Researcher: How can a nanobody grip a helical surface where positively charged side chains sit among greasy and aromatic ones? The target is an ImmA/IrrE family metallo-endopeptidase from Mogibacterium.

Target sequence: MTRYEKLLAEYEDRVSVYERPSLIDGFIIDDCILINTHLTESEKLCILAEELGHYETSVGDLTFLDSIPKLKQEYRARKWGIEKICPYSTIQTAISNGCSNVYELSEELDLSVNFLNEALRYYNFI

Starting nanobody: QVQLQESGGGSVQAGGSLRLSCVASGSIDSIDFLDWYRQAPGKQRELVAGIFYNGGTYYGDFVKGRFTISRDNAKNTVYLQMDSLKPEDTAVYYCAAETDESRTEDDFYWGHGTQVTVSS

Modeller: Structures and binding outcomes here are all predictions from computed interfaces, not measurements, and numbering is sequential along each chain. Initially, the binder's Asp32, Asp35 and Glu98 form salt bridges among the target's Lys72, Arg76 and Lys79. Its Phe33, Leu47, Phe52 and Tyr58 cover a patch including target Ile68, Leu71 and Tyr75. Each mutant alters the incumbent, the best binder so far.

Researcher: How does binding shift, if at all, with phenylalanine 33 to methionine, aspartate 35 to tyrosine and tyrosine 58 to aspartate?

Modeller: It is predicted to shift downward. The binder gives up two rings that lie against target Lys72 and its neighbours, plus an acid paired with that lysine. The mutant has no reliable placement, and no mutation can be singled out.

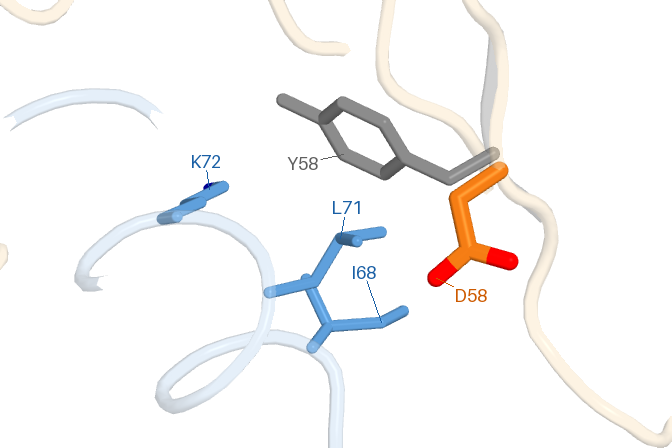
Tyrosine 58 to aspartate, overlaid on the incumbent's pose near target Ile68, Leu71 and Lys72, with the old side chain gray, the new orange and target residues blue. The close-ups each come from a single predicted structure, whose polar contacts are dashed; the discussion ignores those that don't recur across predictions.

Researcher: Predict which way affinity moves with asparagine 54 to tyrosine, tyrosine 58 to glutamate and glutamate 98 to tryptophan.

Modeller: Downward; it likely drops. Binder Asn54 only grazes the target, but Tyr58 covers target Ile68 and Lys72, and Glu98 pairs with target Lys72 and Arg76. Losing that cover or charge may matter, though the new pose is too uncertain to say.

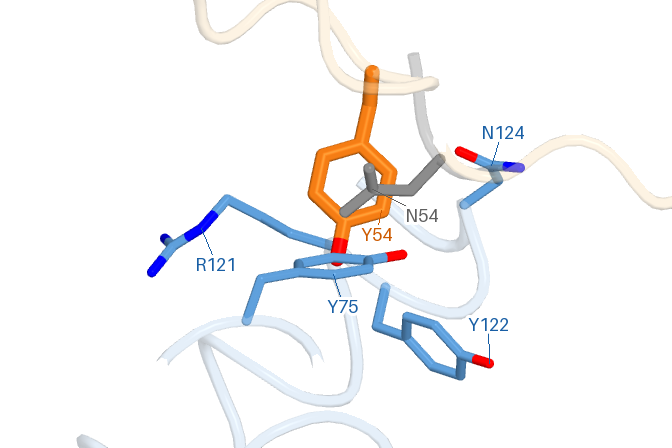
Asparagine 54 to tyrosine, near target Tyr75, Arg121, Tyr122 and Asn124.

Researcher: Is binding worse or better with arginine 103 to tryptophan?

Modeller: Neither; it is predicted to stay about level. In the binder's CDR3 loop, the arginine rests against target Val59, whereas the tryptophan just brushes target Thr57. The large ring finds little to cover here, and the incumbent stays.

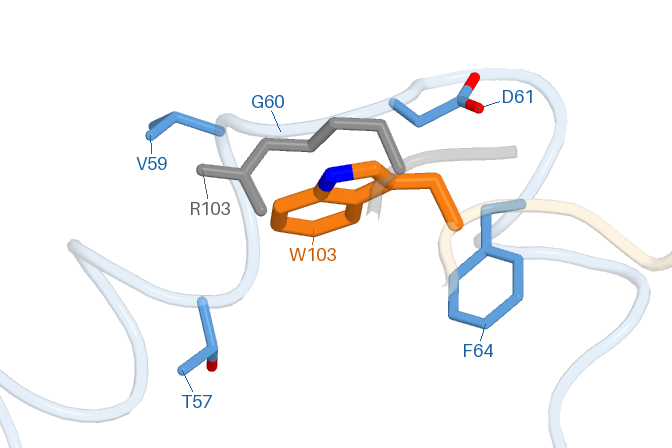
Arginine 103 to tryptophan, near target Thr57 and Val59.

Researcher: What is the expected outcome of phenylalanine 33 to glutamine, aspartate 35 to histidine and tyrosine 53 to asparagine?

Modeller: Likely impaired relative to the incumbent, with no dependable pose. Binder Tyr53 hardly reaches target Tyr75, so I suspect the other mutations. Glutamine lacks the flat face that Phe33 lays against target Lys72, Tyr75 and Arg76, and histidine lacks Asp35's negative charge for that lysine.

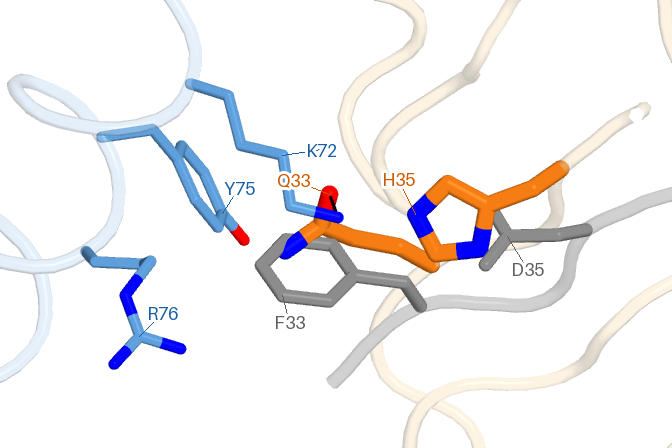
Phenylalanine 33 to glutamine and aspartate 35 to histidine, near target Lys72, Tyr75 and Arg76.

Researcher: What would you expect asparagine 54 to aspartate to do to binding strength?

Modeller: Probably strengthen it, so this becomes the incumbent. In CDR2, the asparagine skims target Tyr75, Arg121, Tyr122 and Asn124, and the aspartate skims only Tyr75 and Arg121. No salt bridge appears, but a negative charge of similar size near that arginine plausibly helps.

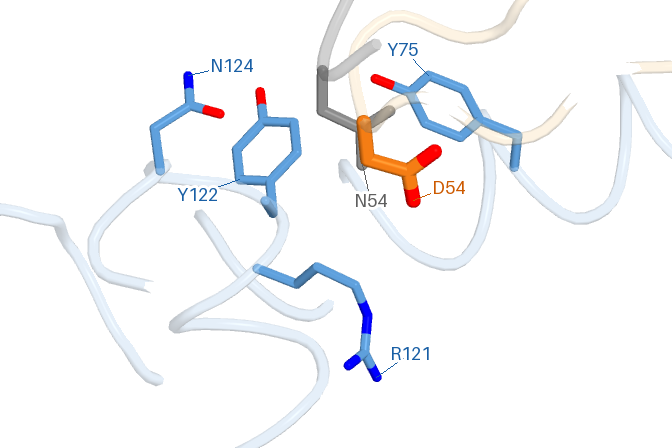
Asparagine 54 to aspartate, near target Tyr75 and Arg121.

Researcher: How would binding shift if the binder took on tyrosine 58 to lysine?

Modeller: It would likely weaken sharply. The binder's ring lies across target Ile68 and Lys72, and with lysine no convincing complex emerges. This isolates the position: presumably a flexible, charged chain covers the isoleucine poorly and repels the target's lysine.

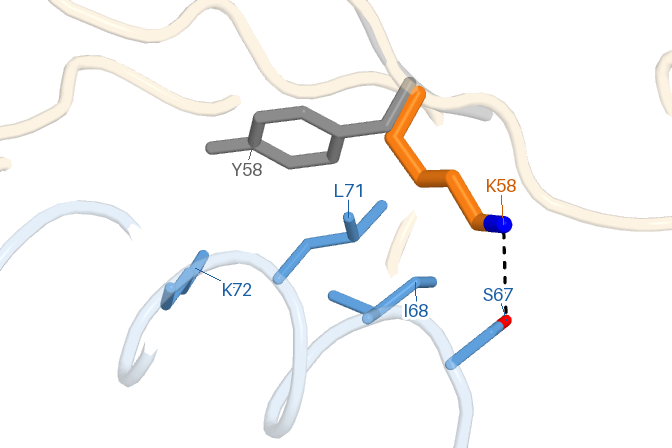
Tyrosine 58 to lysine, near target Ile68 and Lys72.

Researcher: Does binding shift with tyrosine 53 to glycine?

Modeller: It shifts upward in the prediction, and the glycine is kept. In the incumbent, binder Tyr53 hydrogen-bonds to target Asn124, while glycine merely grazes target Tyr75. The contacts don't explain the gain; less bulk or a freer backbone may let CDR2 settle better.

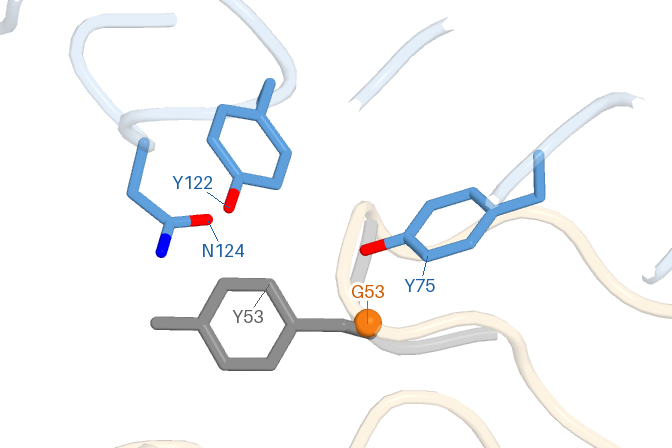
Tyrosine 53 to glycine, near target Tyr75, Tyr122 and Asn124.

Researcher: Which direction does affinity take with phenylalanine 33 to aspartate, tyrosine 58 to phenylalanine and threonine 99 to glutamate?

Modeller: Downward; it likely drops steeply, and the placement becomes unreliable. Binder position 58 keeps a ring, and Thr99 bonds to target Arg76 through backbone, which glutamate also has. That makes losing Phe33's cover of target Lys72, Tyr75 and Arg76 my main suspect, though it is not isolated.

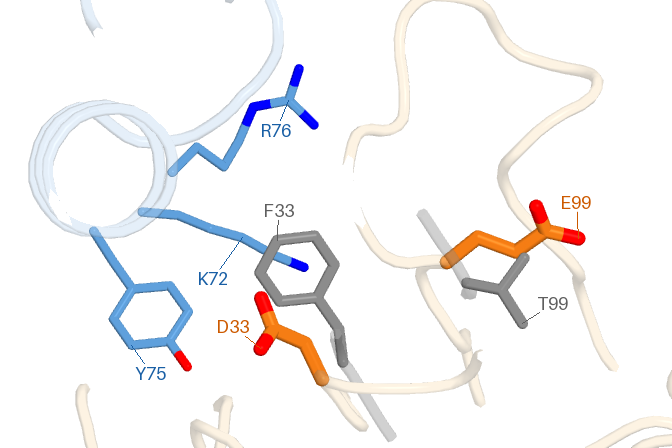
Phenylalanine 33 to aspartate and threonine 99 to glutamate, near target Lys72, Tyr75 and Arg76.

Researcher: Is binding worse or better with aspartate 32 to serine, tyrosine 59 to isoleucine and aspartate 100 to isoleucine?

Modeller: Much worse, by prediction, with no trustworthy pose. Binder Asp32 bridges target Arg76 and Lys79, binder Asp100 lightly touches both, and binder Tyr59 just reaches target Ile68. Removing both acids probably leaves those positive charges short of partners.

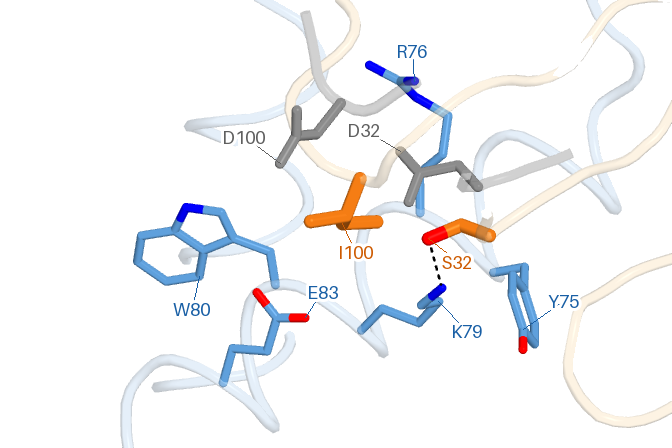
Aspartate 32 to serine and aspartate 100 to isoleucine, near target Arg76 and Lys79.

Researcher: Report the expected outcome of glutamate 98 to proline, arginine 103 to tryptophan and phenylalanine 108 to asparagine.

Modeller: Likely improved, and all three carry forward. Yet the binder loses Glu98's salt bridges to target Lys72 and Arg76, and Phe33 slips off target Tyr75 and Arg76. Binder position 103 goes from no lasting contact to brushing target Gln73 and Arg76, while 108 stays out of contact. These contacts hardly explain the gain. Proline may reshape CDR3 to suit a tryptophan that earlier did little alone, but the credit belongs to the set.

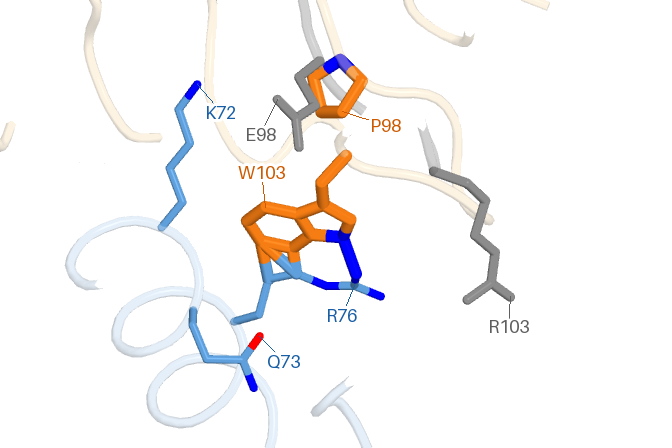
Arginine 103 to tryptophan and glutamate 98 to proline, near target Lys72, Gln73 and Arg76.

Researcher: What would aspartate 29 to serine, aspartate 100 to glutamate and threonine 104 to aspartate do to binding strength?

Modeller: Probably strengthen it, and this mutant takes over. Binder Asp100 only grazes target Arg76, whereas the longer glutamate forms a salt bridge with target Lys79. Binder Ser29 newly brushes target Asn124, position 104 remains without a steady partner, and Phe33 returns to target Arg76. The extra reach is an appealing explanation, though never tested alone.

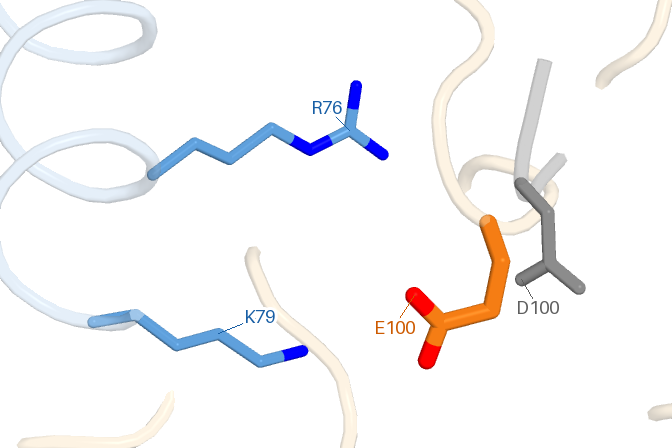
Aspartate 100 to glutamate, near target Arg76 and Lys79.

Researcher: How would binding shift with aspartate 54 to glycine?

Modeller: It would likely weaken. The binder's aspartate now sits against target Tyr75 and Arg121, and glycine offers only a backbone hydrogen bond to Tyr75. Since aspartate also outdoes asparagine, both its bulk and its charge may contribute.

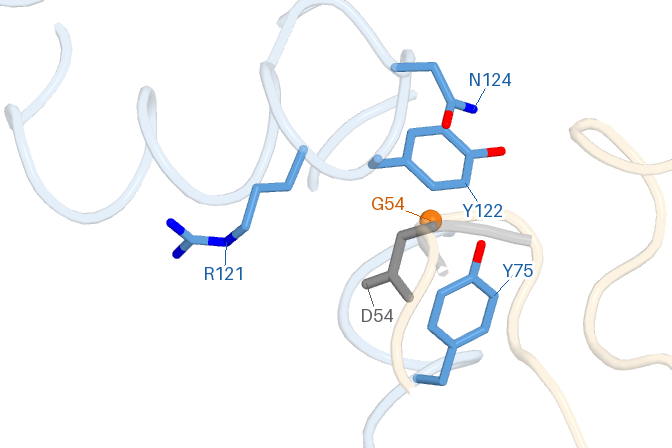
Aspartate 54 to glycine, near target Tyr75 and Arg121.

Researcher: How does binding shift, if at all, with serine 102 to glutamate?

Modeller: It is predicted to shift far downward. Binder Ser102 makes a backbone hydrogen bond to target Arg76, which glutamate scarcely touches. The binder's framework Arg71 also loses its hydrogen bond to target Asn124. The larger side chain may disturb the loop's fit, so an acid near an arginine is no guarantee of a salt bridge.

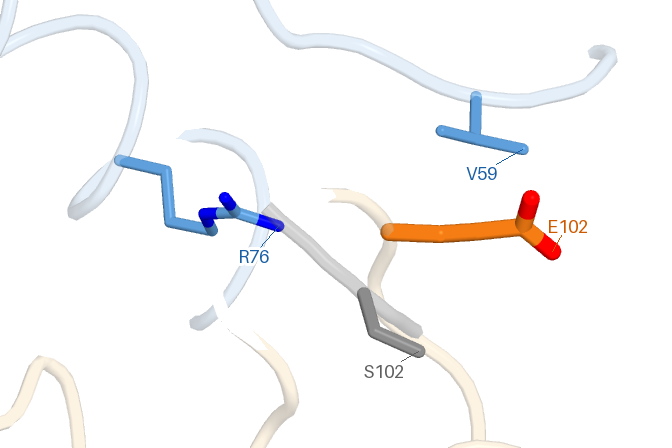
Serine 102 to glutamate, near target Val59 and Arg76.

Researcher: Predict the direction for aspartate 32 to isoleucine, glutamate 100 to leucine and glutamate 101 to aspartate.

Modeller: Downward; affinity likely drops a long way, and no credible pose remains. Binder Glu101 only skims target Arg76, but Asp32 pairs with target Arg76 and Lys79, and Glu100 with that same lysine. Greasy side chains cannot make those salt bridges, which is the probable cost.

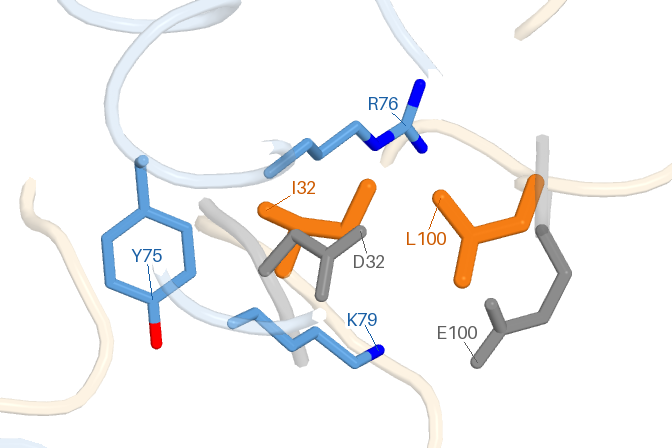
Aspartate 32 to isoleucine and glutamate 100 to leucine, overlaid on the incumbent's pose near target Tyr75, Arg76 and Lys79.

Researcher: Is binding worse or better with glycine 53 to phenylalanine?

Modeller: Far worse, as modelled. The binder's glycine now has a backbone hydrogen bond to target Asn124, whereas the ring only grazes target Tyr75, Tyr122 and Asn124. Binder Asp32 and Phe33 lose their hold on target Arg76, and binder Asp54 leaves target Arg121. Bulk here seems to pry other contacts apart, consistent with glycine outdoing tyrosine.

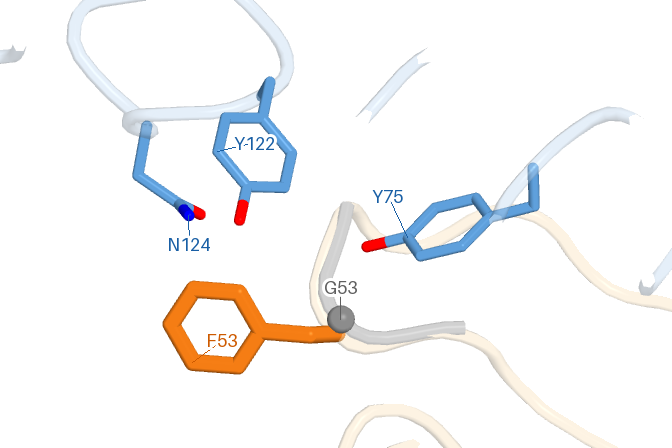
Glycine 53 to phenylalanine, near target Tyr75, Tyr122 and Asn124.

Researcher: What is the expected outcome of glycine 53 to lysine, tyrosine 58 to aspartate and tyrosine 59 to valine?

Modeller: Likely impaired relative to the incumbent, and the binder shifts position. Its Lys53 keeps the backbone bond to target Asn124 and lies against target Tyr75 and Tyr122. Binder position 58 trades target Ile68 and Lys72 for Leu71, and binder Val59 and Leu47 lose touch with Ile68. Binder Asp54 gains a salt bridge to target Arg78, and binder Asp32 gains contacts with target Tyr75 and Lys79, but Asp32's bridge and Phe33's packing at target Arg76 disappear. The new contacts apparently cannot repay the old.

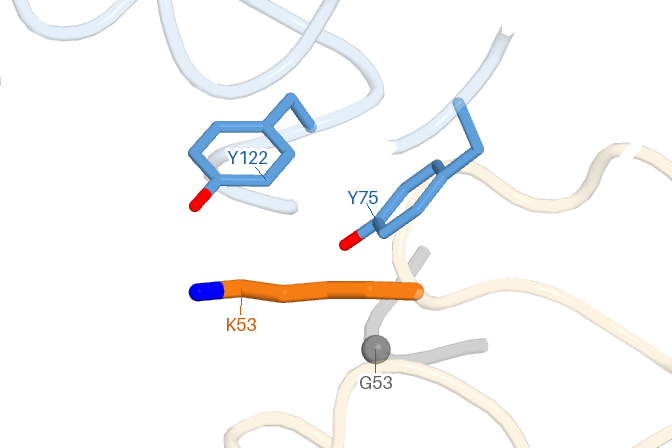
Glycine 53 to lysine, near target Tyr75 and Tyr122.

Researcher: Which design is best overall?

Modeller: The incumbent, predicted to bind far better than the start, with a confidently modelled interface. It carries Ser29, Gly53, Asp54, Pro98, Glu100, Trp103, Asp104 and Asn108.

Final nanobody: QVQLQESGGGSVQAGGSLRLSCVASGSISSIDFLDWYRQAPGKQRELVAGIFGDGGTYYGDFVKGRFTISRDNAKNTVYLQMDSLKPEDTAVYYCAAPTEESWDEDDNYWGHGTQVTVSS

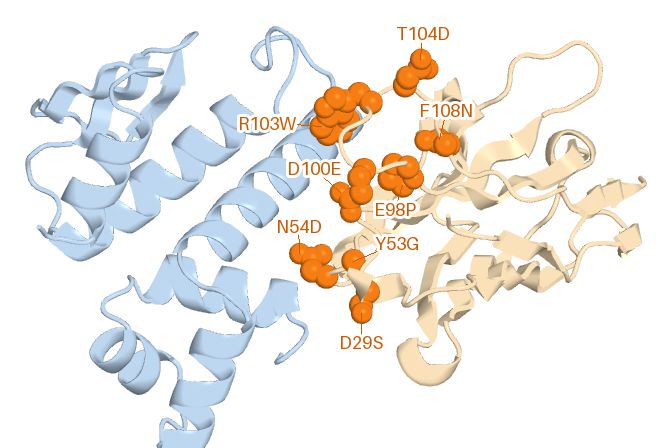
The whole final complex, with the target pale blue, the binder pale orange and side chains that differ from the start as orange spheres.

Researcher: What does this target want from a binder?

Modeller: The predictions favor well-placed acids around an aromatic core. Binder Asp32, Asp35 and Glu100 meet target Lys72, Arg76 and Lys79, and binder Asp54 sits by target Arg121. Binder Phe33, Phe52 and Tyr58, helped by Leu47, cover the helical face from target Ile68 to Arg76. Small residues suit binder positions 53 and 102, whose backbones bond to target Asn124 and Arg76. In the final CDR3, Trp103 lies against target Val59, Lys72, Gln73 and Arg76 and hydrogen-bonds to the backbone of target Thr57.

The predictions disfavor charge at binder position 58, a ring at 53, and glycine at 54. Combinations that remove Phe33 or Asp32 also fare poorly. Acids appear to help only where they fit: Glu98 can go alongside other CDR3 mutations, while glutamate at 102 is predicted to be costly.